# Editing a nanobody against an AMP-binding enzyme C-terminal domain

The target was an AMP-binding enzyme C-terminal domain-containing protein from Pentapetalae, or possibly one domain of it: MMMCGSEKEVESVLYWNPAVNEAAVVAKPDKFYGVTPCAFVCLKSAGLDCSVPSEDIMEFCKERLPHFLAPKTVVFTEALPKTSTVQKFVLREIAMSVG

The starting binder was a nanobody of 126 residues: QVQLVESGGGSVQAGGSLRLSCAASGNISNIYFMGWFRQAPGKEREGVAALIAEDGQTYYADSVKGRFTVSLDNAKNTVYLQMNSLKPEDTALYYCAALYERDSSKKGGGSYKLYWGQGTQVTVSA

The site comprised a target strand (T73 to F76), the loops following it and a helix running through V90, I94 and S97. Binder residues 110 to 114, in CDR3, paired backbone to backbone with the strand. Binder Y32, F33 and L99 lay against target I94, S97 and V98, while framework residues met the target loop around P81.

All structures and binding effects here were computed, and none was observed experimentally. Numbering is sequential along each chain and follows no antibody scheme. Each candidate was made from, and compared with, the best design so far, called the parent sequence.

## Candidate 1

Together, L99E, K106G and K113H were predicted to be very harmful, leaving no reliable model of the complex. Binder L99 had rested against target I94 and V98, and K113 had formed a salt bridge with target D49, whereas K106 had no stable contact. Placing a carboxylate among nonpolar side chains may have been costly, but its effect was not isolated.

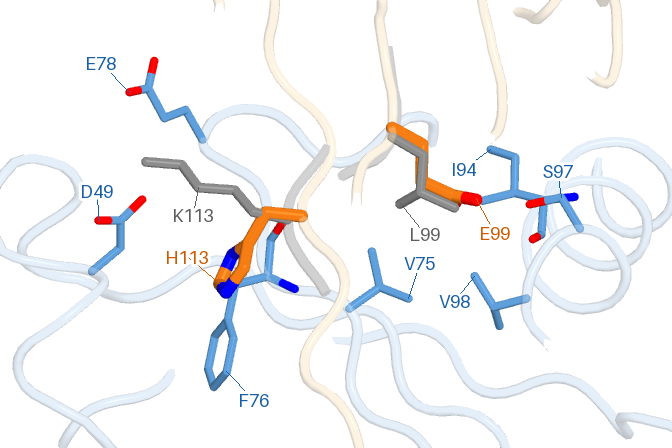
L99E and K113H are overlaid on the parent's pose near target D49, I94 and V98, with old side chains gray, new ones orange and target residues blue. These views use one predicted model apiece and draw its polar contacts as dashes; the text follows the consensus of the predictions, so the two can differ.

## Candidate 2

L99F, G109P and L114F were also predicted to be very harmful, and no dependable pose emerged. The binder's leucines had touched target I94 and V98, and T77 and P81, respectively. Larger rings may have crowded these surfaces, or proline may have distorted the approach to the strand.

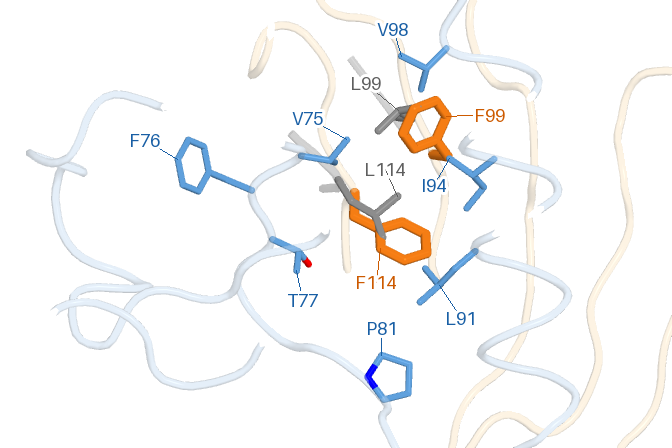
L99F and L114F are shown with target T77, P81, I94 and V98.

## Candidate 3

The pair G110T and K113R was predicted to be harmful. Binder position 110 lost its backbone hydrogen bond to target V74, and R113 lay against target F76 instead of pairing with D49. New framework contacts with target Q87 apparently did not compensate for these and other losses.

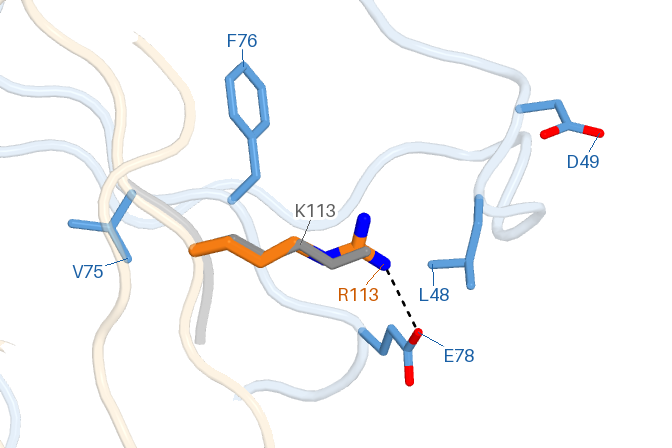
K113R is shown beside target D49, V75 and F76.

## Candidate 4

On its own, L99R was predicted to be very harmful, with no credible pose remaining. Leucine had covered target I94 and V98, so this nonpolar patch probably could not accommodate a long, charged side chain.

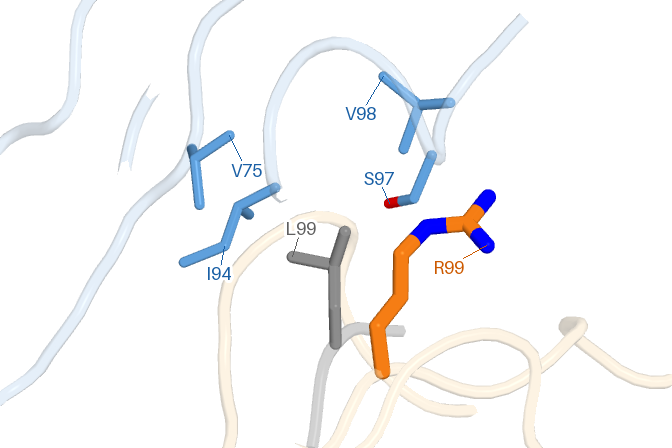
L99R is overlaid on the parent's pose near target V75, I94 and V98.

## Candidate 5

Y100A with K113R was predicted to be helpful and became the parent sequence. Binder position 100 had no lasting target contact before or after, and R113 gave up the salt bridge with target D49, only grazing V75 and F76. The contacts did not explain the gain, but the salt bridge was evidently dispensable.

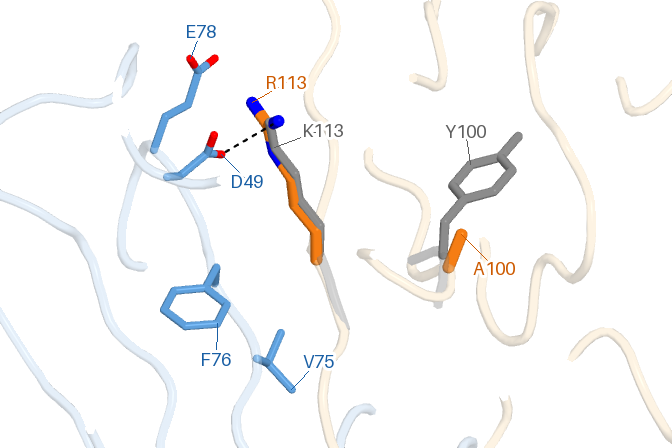
Y100A and K113R are shown with target D49, V75 and F76.

## Candidate 6

Combining Y32D, R102G and G110D was predicted to be very harmful. Binder position 32 lost target S97 and V98, and position 102 lost both F76 and a hydrogen bond to the V52 backbone. Binder D110 kept its backbone bond to target V74 but sat near E55, where like charges probably repelled. The pose also shifted.

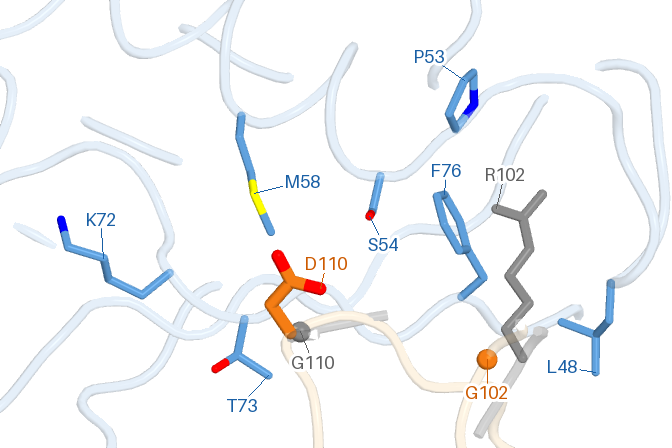
R102G and G110D are shown near target S54, K72 and F76.

## Candidate 7

Y32R, L99I and S111R proved very harmful in the prediction, which yielded no trustworthy complex. Binder Y32 had touched target S97 and V98, L99 had met V75, I94 and V98, and S111 had skimmed S54, V74 and F76. Two long cations may have fitted poorly here, as may isoleucine's branch close to the backbone.

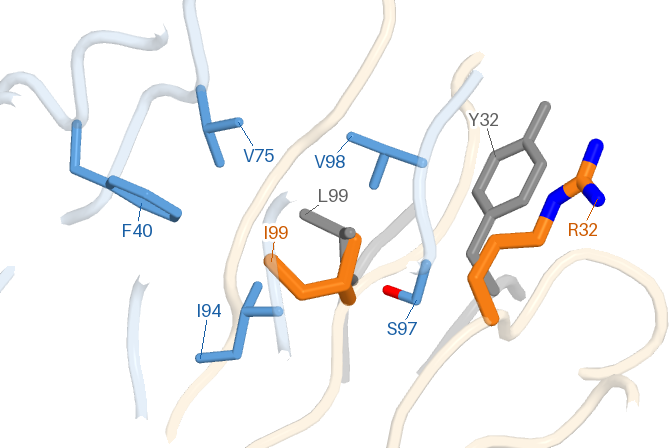
Y32R and L99I are shown with target V75, I94, S97 and V98.

## Candidate 8

The single edit F33Y was predicted to be helpful and was carried forward. Binder Y33 retained phenylalanine's contact with target I94 and added S97, although two hydrogen bonds elsewhere, to target Q87 and E93, disappeared. A ring tipped with a hydroxyl plausibly suited this boundary between nonpolar and polar helix residues.

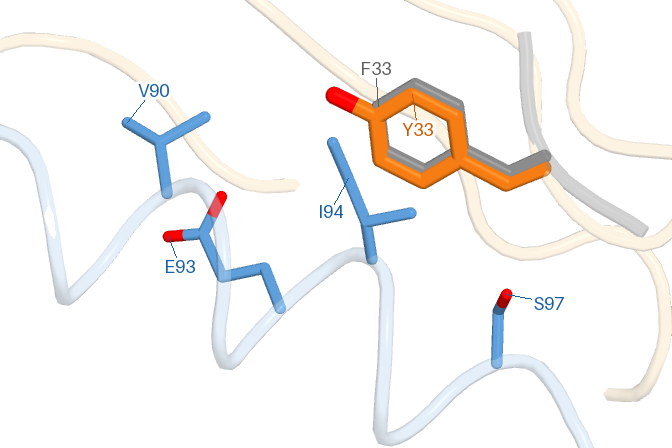
F33Y is shown against target E93, I94 and S97.

## Candidate 9

K106D, G110T and L114M were jointly predicted to be helpful, and all entered the parent sequence. Binder D106 gained contact with target P53. Binder M114 kept its backbone bond to target F76 and its contact with T77, while exchanging P81 for I94, perhaps because a flexible chain could reach the helix. Binder T110 again lost the bond to target V74, so that loss did not preclude an overall gain.

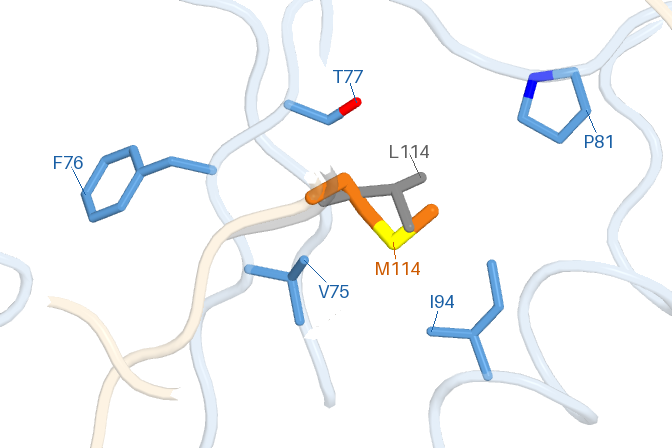
L114M is shown among target F76, T77, P81 and I94.

## Candidate 10

The set L99I, G108D and Y112I was predicted to be very harmful, and the binder found no convincing pose. Binder Y112 had spanned target T73, V75 and V98, a surface that isoleucine probably could not cover. However, binder D108 may have faced repulsion from target E55, and L99I had now appeared in two unfavorable candidates.

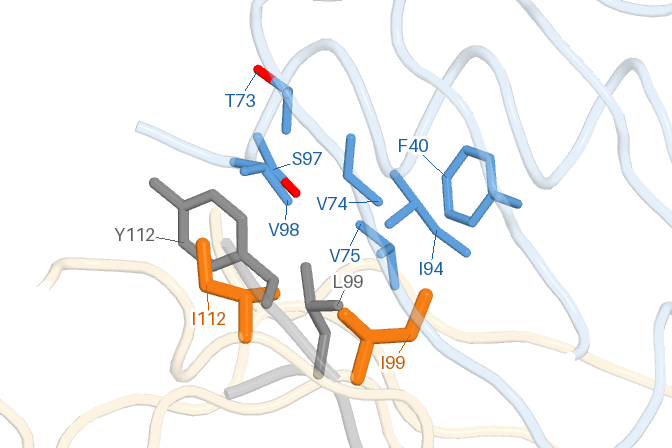
L99I and Y112I are shown with target T73, V75, I94 and V98.

## Candidate 11

For S111A with Y112R, the predicted effect was very harmful. Binder A111 made the same light contacts as serine. Binder R112 kept target V98 and the backbone bond to F76, but lost T73, V75 and the bond to V74. Removal of the aromatic ring was therefore the likelier cause.

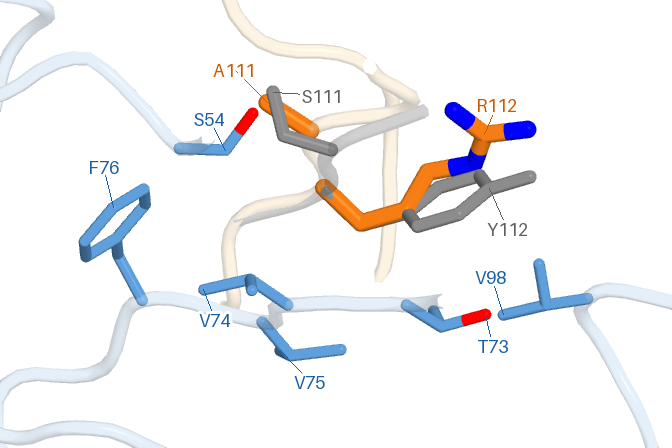
S111A and Y112R are shown along target T73 to F76, with V98.

## Candidate 12

R102S and S111N were predicted to be harmless, ranking about level with the parent sequence, which was retained. Binder position 102 lost target V52 and F76, while N111 formed hydrogen bonds to the side chain and backbone of target S54. Together with new contacts to target E55 and E78, these may have offset the losses.

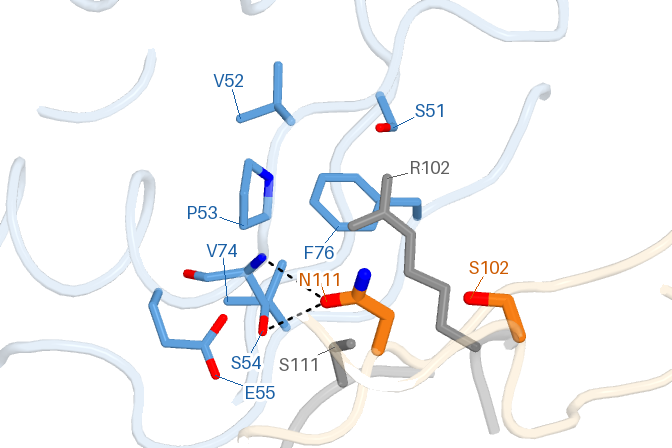
R102S and S111N are shown near target V52, S54 and F76.

## Candidate 13

Introducing D106F, S111F and Y112L was predicted to be very harmful, and no pose could be assigned with confidence. The edits replaced the binder aspartate that had touched target P53, put a large ring beside target S54, and removed the tyrosine covering target T73, V75 and V98. As in candidates 10 and 11, losing that tyrosine may have mattered, though it never changed alone.

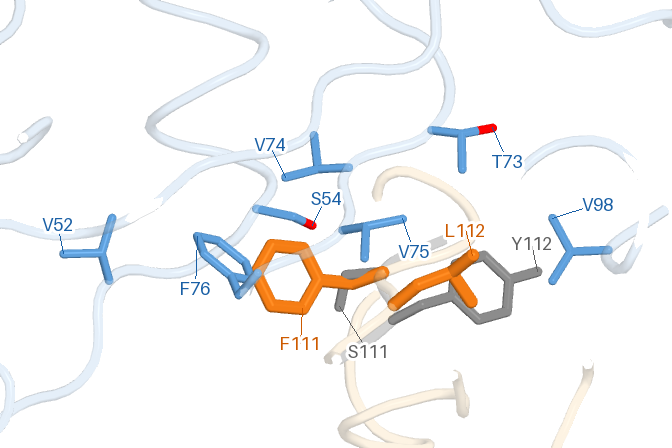
S111F and Y112L are overlaid on the parent's pose near target S54, V75, F76 and V98.

## Candidate 14

Y33F, S105G and D106G were predicted to be very harmful. Binder F33 kept target I94 but lost E93 and S97, consistent with candidate 8. Binder position 106 lost target P53, while position 105 remained without stable contacts. Two additional glycines may also have loosened CDR3.

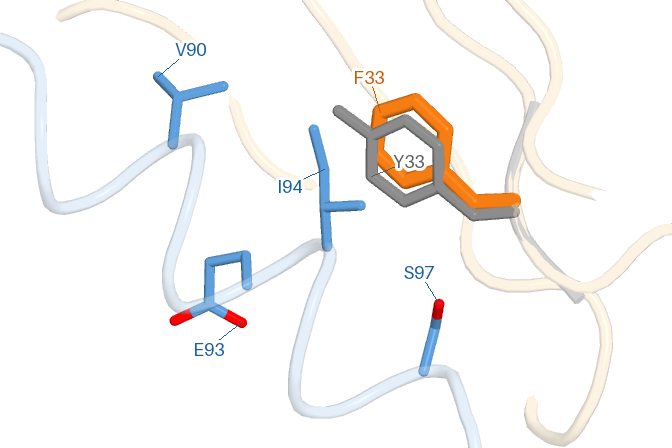
Y33F is shown beside target E93, I94 and S97.

## Candidate 15

With Y33K, Y59F and S111K, the prediction was again very harmful, and it gave no reliable complex. Binder Y33 and Y59 had both touched target E93. Lysine at 33 might have paired with that acid but offered no ring to cover I94, and lysine at 111 may have been too long for its position.

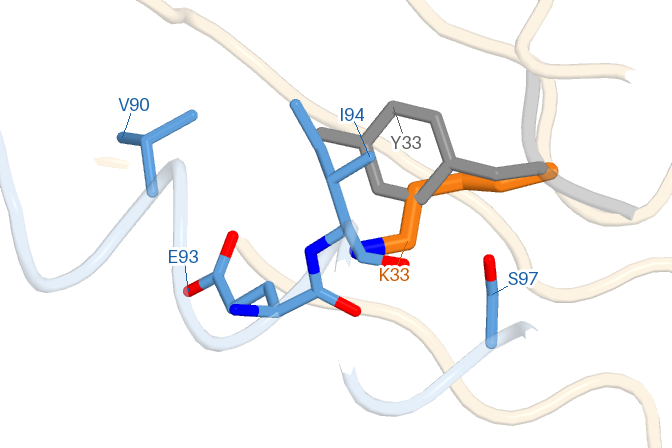
Y33K is overlaid on the parent's pose near target E93, I94 and S97.

## Candidate 16

Y32N, Y33L and I52L together were predicted to be very harmful, leaving the pose undetermined. All three original binder residues had touched target S97, with Y32 also reaching V98 and Y33 reaching E93 and I94. Removing two rings probably left too little surface against the helix.

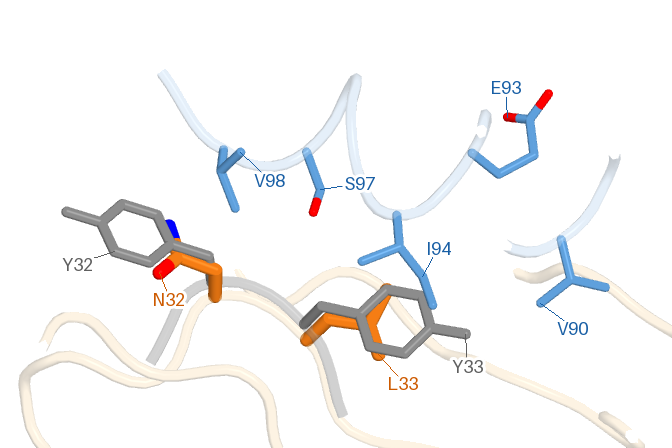
Y32N and Y33L are shown with target I94, S97 and V98.

## Candidate 17

L99P, K107D and S111V were predicted to be helpful and were kept. Binder P99 touched target I94 and V98, where leucine had most recently met V75 and I94. Binder V111 turned glancing contacts into packing against target S54 and F76, while D107 made no stable contact. Binder T110 regained the backbone bond to target V74, although Y32 and I52 lost their target contacts. Compact proline may have stiffened CDR3, and valine favors strand conformations, but neither edit was tested alone.

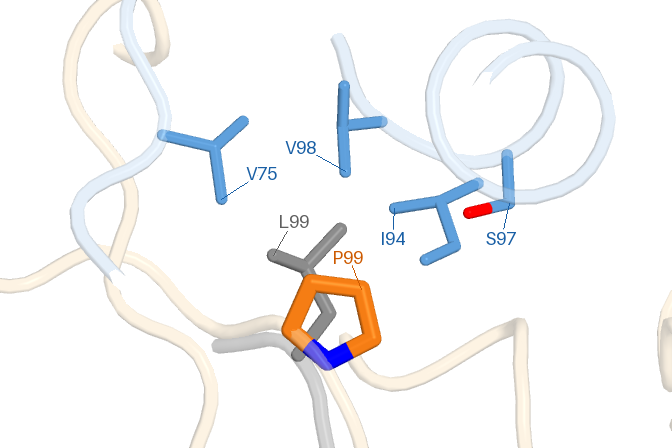
L99P is shown with target V75, I94 and V98.

## The final design and what the target favors

Candidate 17 was the best design overall, ranking far above the start with a confidently predicted interface. It carried F33Y, L99P, Y100A, K106D, K107D, G110T, S111V, K113R and L114M.

Its sequence was: QVQLVESGGGSVQAGGSLRLSCAASGNISNIYYMGWFRQAPGKEREGVAALIAEDGQTYYADSVKGRFTVSLDNAKNTVYLQMNSLKPEDTALYYCAAPAERDSSDDGGTVYRMYWGQGTQVTVSA

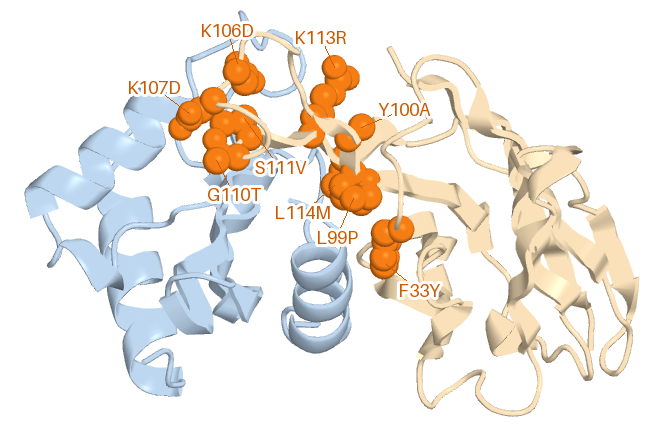
The whole final complex is shown with the target pale blue, the binder pale orange and the side chains that differ from the start as orange spheres.

The predictions favored a CDR3 whose backbone paired with target V74 and F76 through binder positions 110, 112 and 114. Along that segment, they favored tyrosine at 112 to cover target T73, V75 and V98, and flexible, nonpolar methionine at 114 to reach I94. Position 111 accepted modestly sized side chains, with valine in the best design.

Against the target helix, the models preferred tyrosine at binder position 33 and nonpolar proline or leucine at 99. Binder framework residues F37 and E44 to G47 completed the interface around target E78 to V90. The initial salt bridge to target D49 was not required.

The predictions argued against charge at binder position 99, replacement of Y33 or Y112, long or bulky side chains at 111, and an acid at 110 near target E55. Only L99R and F33Y were tested singly, so the remaining preferences were inferred from combined edits.